# Reshaping a minibinder against an Ancylostoma cystatin domain

Our target is a cystatin domain protein from the hookworm Ancylostoma. The site spans a helix, a neighbouring strand and nearby loops.

Target sequence: MPGGIMIQDPNNPEYMIKAWKAAKKVESNGDYLMIPLKVMKAQSQVVAGMKYILEGSITPAIMATHCRKKHGGSRALYSVVIWEKPWQNFEEYTVTKIRDIAVGK

We begin with this helical, 88-residue minibinder: MSIEEAIEKFPEITSKEEIKEVAKAVGLNLEGEEELLEDLSKNKTDLFYLIQLNIAAKNGLEEEYEEIKNLISPKILKKAEKIIKENQ

Predicted structure:
């Protein structure tokens, strides 16, 4: 039975760690590594285990040995939902792009 | 160590040697930076921001770089910017 949603401190390092794991699941055209920049919101919910609901900005970055002039792409806002059942060593990440973030803001 | 392996190790990094390895994986040389390494070993949030700052610099992500500067501790930022410029 799900519990109520609890507000969490997005600056707690555990959410940046989850954001880095989530960024690995954001598929790109293979030329970019996806880098979280900031966790803006973090929530949790008691379910069968824990559900974490994060919002944060992620941007592509070029980490390959190729040309340095390649544009890094655009920053975007993402939703990350993580469902953990530690007693089963289970983690499920659902990563969804909400919108692009305008350059210059 | 690969960048992907470094990212997976971030939460468990506590030693100066591990910090140097992770930094090196993203092109940041922290050899000889004992005071900075000590500060980073005590503040994981600043370690994440330092790695992100270096990546932004190497990728020309100027707006992201300025945003991360506002998030990282000023003491660490002073040392970090000098090193990042030297590694460009």
């Amino acid at each position: 039975m799900p519990g109520g949603i609890m507000i969490q401190d997005p600056n707690n390092p555990e959410y940046m760690i989850k954001a880095w794991k989530a960024a690995k699941k954001v598929e790109s055209n293979g030329d970019y590594l996806m880098i979280p920049l900031k966790v803006m919101k973090a929530q949790s919910q008691v379910v069968a285990g824990m559900k974490y609901i994060l919002e944060g900005s992620i941007t592509p970055a070029i980490m390959a040995t190729h040309c340095r002039k390649k544009h890094g792409g655009s920053r975007a806002l993402y939703s990350v939902v993580i469902w953990e059942k530690p007693w089963q060593n289970f983690e499920e990440y659902t990563v969804t792009k909400i919108r692009d973030i305008a350059v210059g803001k | 160590m690969s960048i992907e392996e470094a990212i997976e190790k971030f939460p468990e990094i506590t030693s100066k040697e591990e910090i140097k390895e992770v930094a090196k994986a993203v092109g940041l040389n922290l050899e000889g930076e004992e005071e900075l390494l000590e500060d980073l070993s005590k503040n994981k949030t600043d370690l994440f921001y330092l790695i992100q700052l270096n990546i932004a610099a190497k990728n020309g992500l100027e707006e992201e770089y300025e945003e991360i500067k506002n998030l990282i501790s000023p003491k660490i930022l002073k040392k970090a910017e000098k090193i990042i410029k030297e590694n460009q």

Every structure and binding effect here is computed, and none is measured. Replaced residues always belong to the binder, and the partners they touch belong to the target. Each round is compared with the parent, the best design so far.

## Round 1: I7E, F48H, L71N

Binder I7 rests on target W20, F48 covers M16 and I17, and L71 grazes K38. These replacements are expected to reduce affinity, so we keep the starting design. No reliable pose emerges, perhaps because polar groups now face a greasy helix surface.

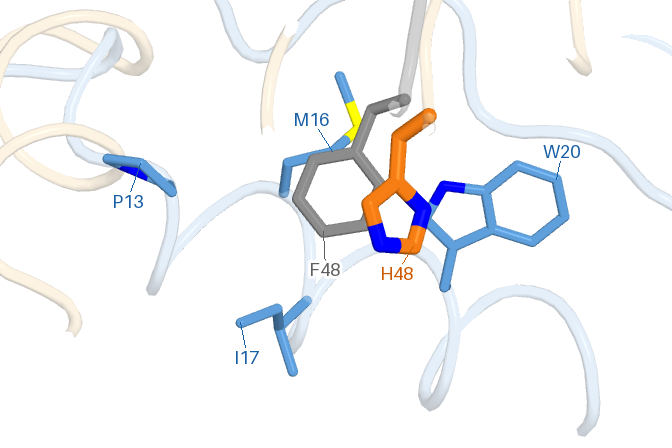
F48H, laid onto the parent's pose near P13, M16, I17 and W20, with the old side chain gray, the new one orange and target residues blue. Throughout, dashed lines are the polar contacts of just the one model drawn; the text counts only contacts that most of the models share.

## Round 2: E4Y, T45A, Y49W

All three old residues merely brush the target: E4 at L33, T45 at N11 and P13, and Y49 at M16 and L37. By the model, the variant is far more likely to bind, and it becomes the parent.

The pose shifts. Y4 lies against W20, K24 and L33 and hydrogen-bonds to the M34 backbone. A45 meets P13, while W49 covers N11, P13 and M16 and bonds to the N11 backbone. The larger rings probably fill underused space, though we cannot divide the credit.

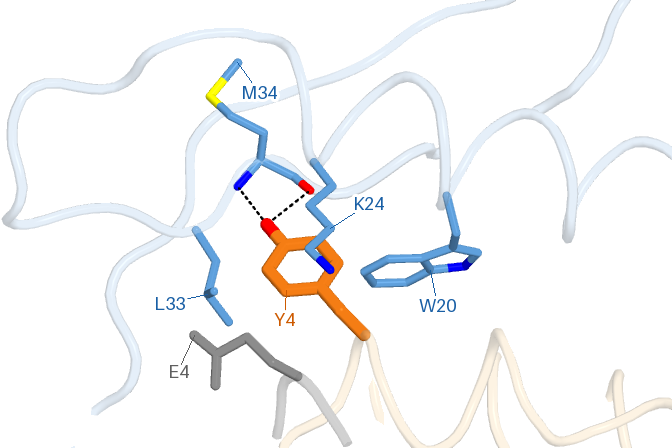
E4Y beside target W20, K24, L33 and M34.

## Round 3: I7M, E8Q, E67N

I7 now touches I17 and W20. E8 leans on K21 and forms a salt bridge with K24, while E67 pairs with K38. We expect much lower affinity here, and the parent stays. M7 loses I17, and the neutral amides cannot make salt bridges, which may be costly beside these lysines.

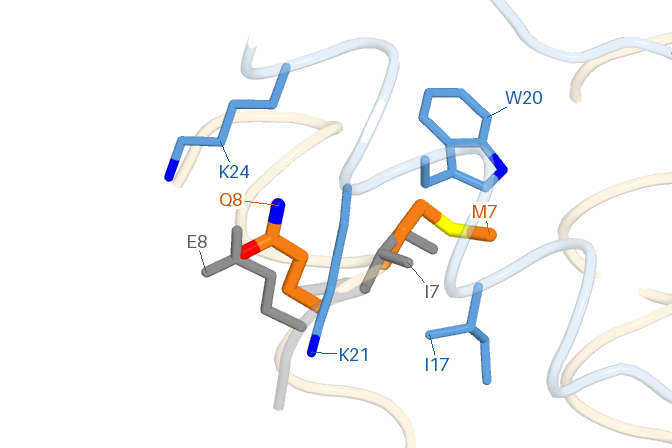
E8Q and I7M with target I17, W20, K21 and K24.

## Round 4: Y4V, E64Y, L71Q

Y4 spans W20, K24, L33 and M34; E64 touches L37 and pairs with R75; L71 meets N11. The model finds this variant less likely to bind. Y64 gains a backbone bond to L37, but Q71 hardly reaches N11. Valine, apparently too short, loses L33 and M34.

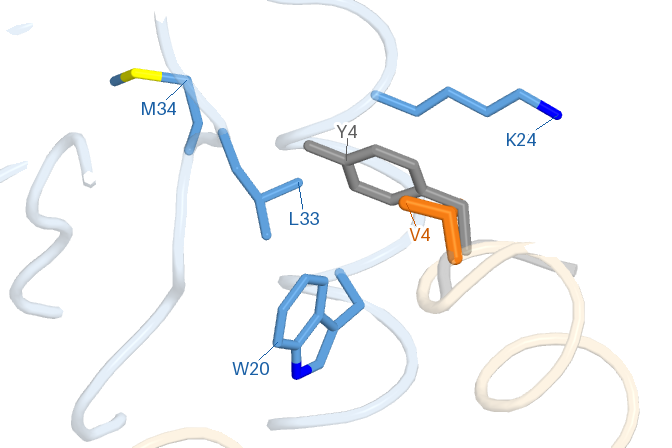
Y4V near target W20, K24, L33 and M34.

## Round 5: I7W, E8P, N59L

I7 and E8 face the target helix, at I17, W20, K21 and K24, and N59 touches A61. A large drop in affinity is expected, and the model cannot place the binder with confidence. Proline may disturb the binder's first helix, and tryptophan may crowd it against the target.

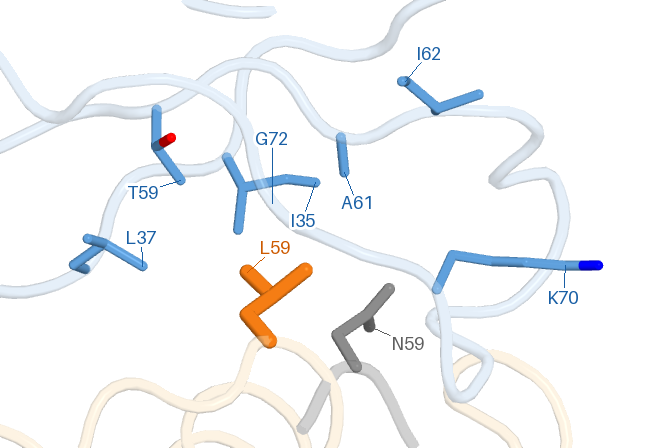
N59L with target I35, L37, A61 and I62 among its surroundings.

## Round 6: K20L, F48L, Q52V

Binder K20 has no steady partner. F48 covers P13, M16 and I17, and Q52 hydrogen-bonds to W20 and the P36 backbone. Binding becomes much less likely, by the model. L20 stays uninvolved, L48 loses I17, and V52 touches L37 instead. Losing glutamine's hydrogen bonds is a plausible cause.

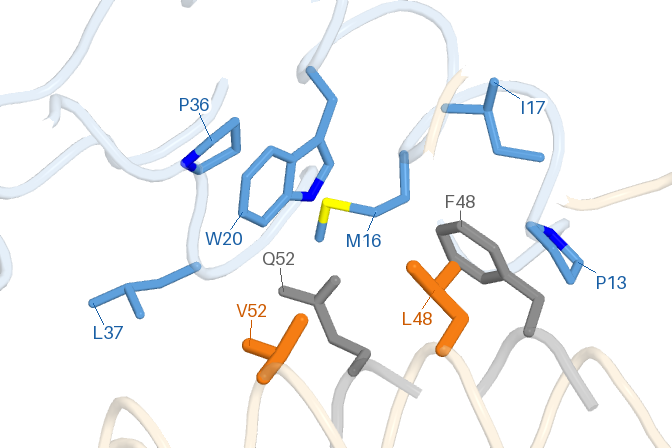
F48L and Q52V near target P13, M16, I17, W20, P36 and L37.

## Round 7: V26A, F48L, N59S

V26 has no lasting contact, F48 again covers P13, M16 and I17, and N59 touches A61. This set is expected to enhance affinity, and we carry it forward as the parent.

L48 holds P13 and M16, and A26 grazes C67. S59 nestles against K69 and bonds to its backbone. Binder I3 and I55 gain C67, and K58 gains R68. Engaging this target loop may explain the improvement. F48L is evidently tolerable here, which adds to our suspicion of Q52V in round 6.

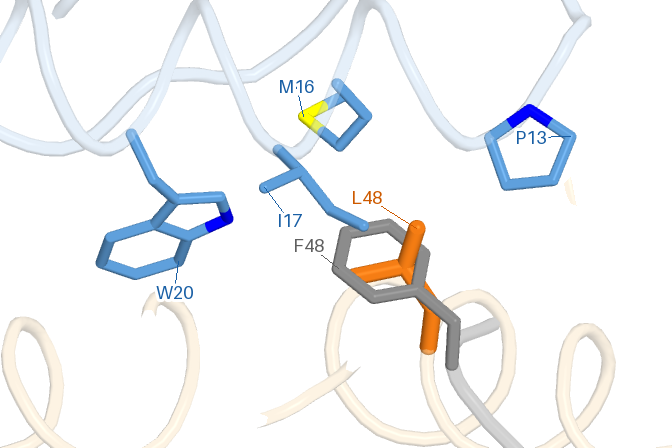
F48L beside target P13, M16, I17 and W20.

## Round 8: Y4W, E8D, L71Y

Y4 bonds to the M34 backbone, E8 pairs with K24, and L71 touches N11. Expected affinity falls sharply. In a shifted pose, W4 keeps tyrosine's packing without its hydrogen bond, D8 loses the salt bridge, and Y71 moves to K38. Similar chemistry seems insufficient when reach and geometry differ.

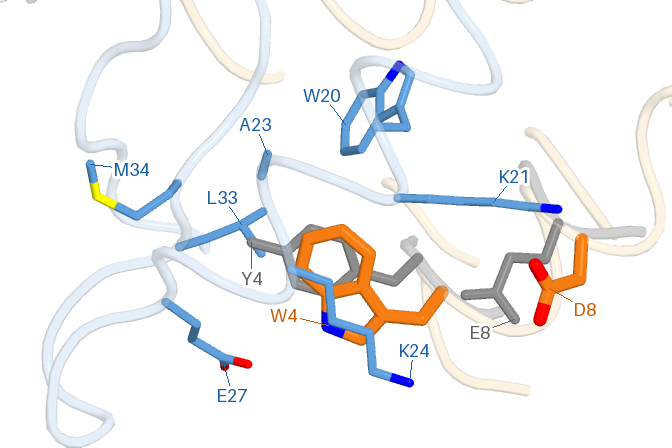
Y4W and E8D near target W20, K21, K24, L33 and M34.

## Round 9: Y4K, K58M, L71F

Besides Y4 at M34 and L71 at N11, this round alters K58, which lies along H66 and R68. The model rates binding far less likely. K4 finds a salt bridge with E27 but drops M34, M58 retains only H66, and F71 adds K38. Binder S59 also loses its bond to K69, so a loosened grip on the loop may contribute.

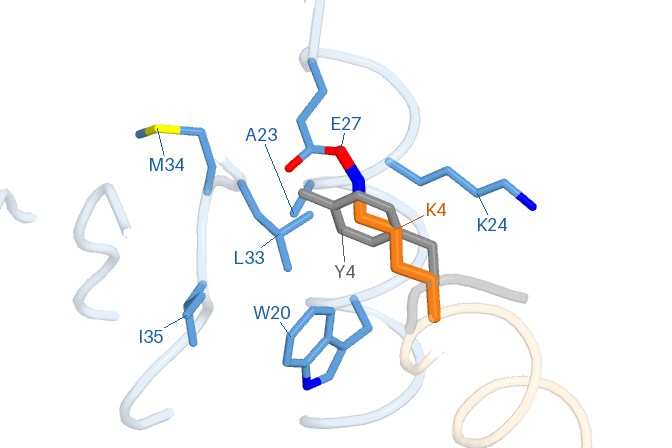
Y4K with target W20, K24, E27, L33 and M34.

## Round 10: E8D, L48D, Q52L

E8 pairs with K24, L48 covers P13 and M16, and Q52 bonds to W20 and P36. These replacements should greatly reduce affinity, according to the model, which finds no dependable pose. Aspartate puts charge against a nonpolar patch, and leucine cannot reproduce glutamine's bonds; either could matter.

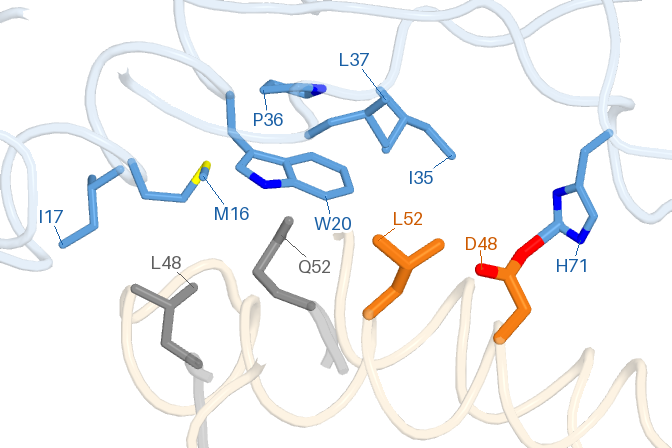
Q52L and L48D near target M16, I17, W20 and P36.

## Round 11: E8K, L48T, L71Q

E8 sits by K21 and K24, L48 by P13 and M16, and L71 by N11. The result is much less likely to bind, by the model. The pose moves: K8 keeps only K21, T48 skims M16 and W20, and Q71 has no steady partner. Repulsion between lysines and thinner packing are both likely factors.

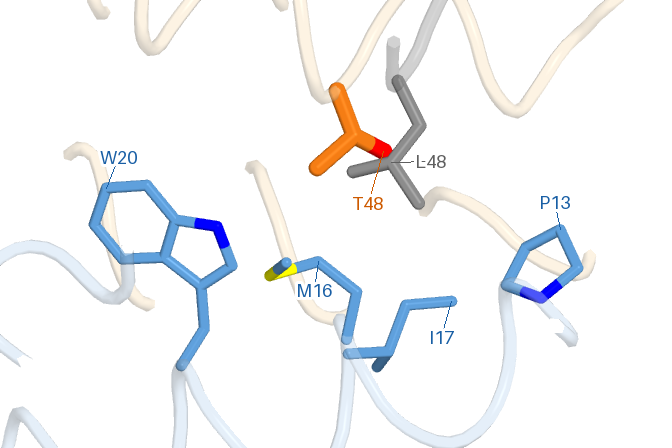
L48T beside target P13, M16, I17 and W20.

## Round 12: Y4E, W49Y, N70K

Y4 links W20 to L33 and M34, W49 covers N11, P13 and M16, and N70 has no regular contact. We expect a steep loss of affinity, and no convincing pose appears. Positions 4 and 49 have reverted to their starting residues, supporting the value of the round 2 rings, although N70K clouds the comparison.

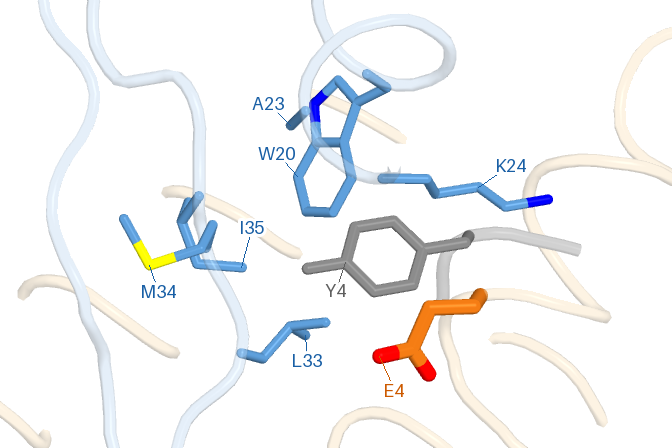
Y4E near target W20, K24, L33 and M34.

## Round 13: Y4G, L48G, L71I

Y4 rests on W20, K24 and L33, L48 on P13 and M16, and L71 on N11. Modelled binding is far less likely, with no trustworthy pose. Glycine removes the packing side chains and may also destabilize the binder's helices.

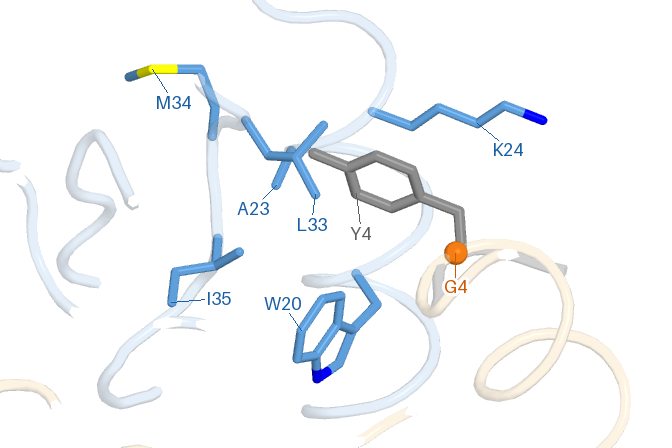
Y4G, laid onto the parent's pose by target W20, K24, L33 and M34.

## Round 14: I3L, I7V, S59N

I3 touches W20 and C67, I7 touches I17 and W20, and S59 bonds to the K69 backbone. The combination is expected to reduce affinity. L3 trades C67 for L33, V7 keeps the same partners, and N59 bonds to the C67 and K69 backbones. The contacts offer no clear explanation.

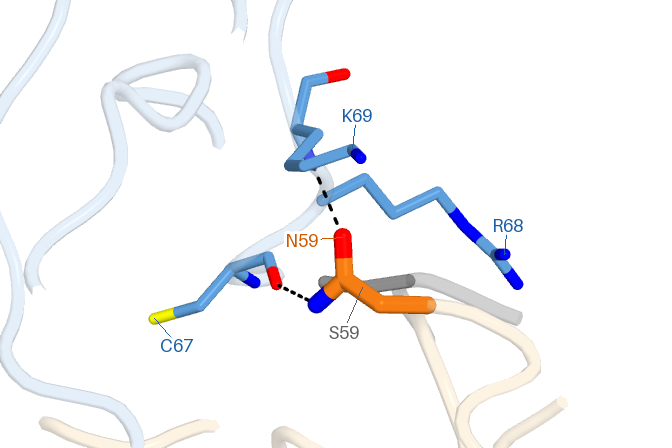
S59N alongside target C67, R68 and K69.

## Round 15: Y4Q, E8Y, A45S

Y4 bonds to M34, E8 pairs with K24, and A45 meets P13. By the model, this design is less likely to bind. Q4 hydrogen-bonds to E27 instead, Y8 lies on W20 and K21, and S45 keeps P13. The new contacts apparently fail to offset losing K24 and M34.

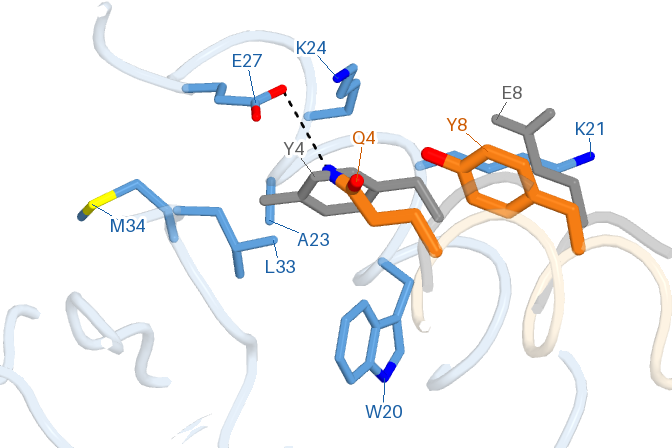
Y4Q and E8Y with target W20, K21, K24, E27 and M34.

## Round 16: L48F, Q52I, E67L

L48 covers P13 and M16, Q52 bonds to W20 and P36, and E67 pairs with K38. Affinity is expected to drop greatly, and the pose is unresolved. Earlier parents accommodated F48, so the removal of polar groups at 52 and 67 is the likelier cause.

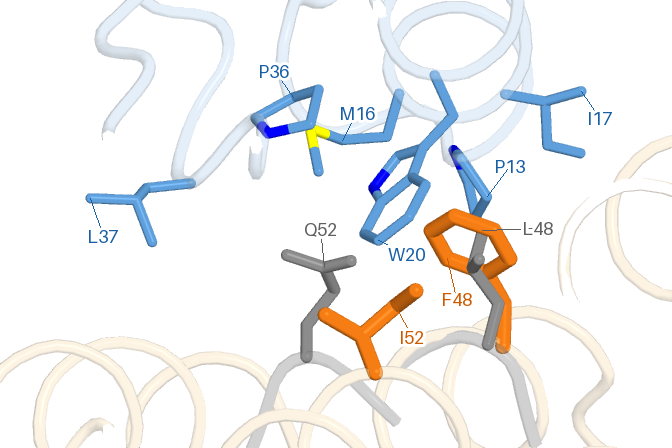
L48F and Q52I near target P13, M16, I17, W20 and P36.

## What this target wants

The best design comes from round 7 and carries E4Y, V26A, T45A, F48L, Y49W and N59S. By the model, it is far more likely to bind than the start, and its interface is confidently predicted.

Final sequence: MSIYEAIEKFPEITSKEEIKEVAKAAGLNLEGEEELLEDLSKNKADLLWLIQLNIAAKSGLEEEYEEIKNLISPKILKKAEKIIKENQ

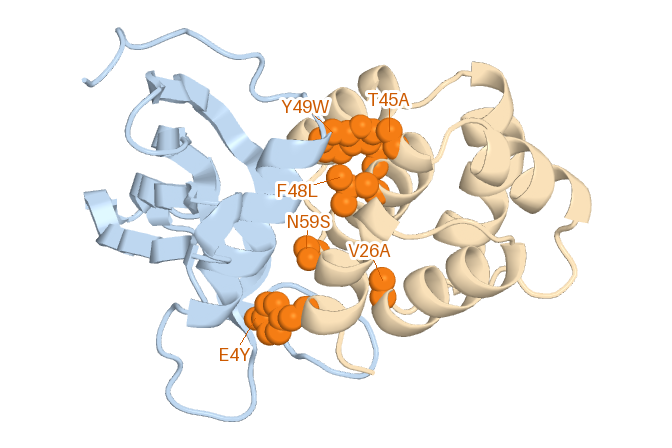
The final complex, with the target pale blue, the binder pale orange and side chains that differ from the start as orange spheres.

Because replacements came in groups, single-position preferences remain inferences. The predictions favor nonpolar cover for target P13, M16, I17 and W20, supplied by binder I3, I7, A45, L48, W49 and I55. They favor tyrosine at 4, combining packing with a bond to the M34 backbone, and glutamine at 52, bonding to W20 and P36.

Around that core, they favor binder glutamates at 8, 64 and 67, facing target K24, R75 and K38, with binder K58 and S59 holding the target loop from H66 to K69. They argue against polar residues or glycine at 48, aliphatic replacements at 52, and giving up Y4 or E8 for contacts elsewhere.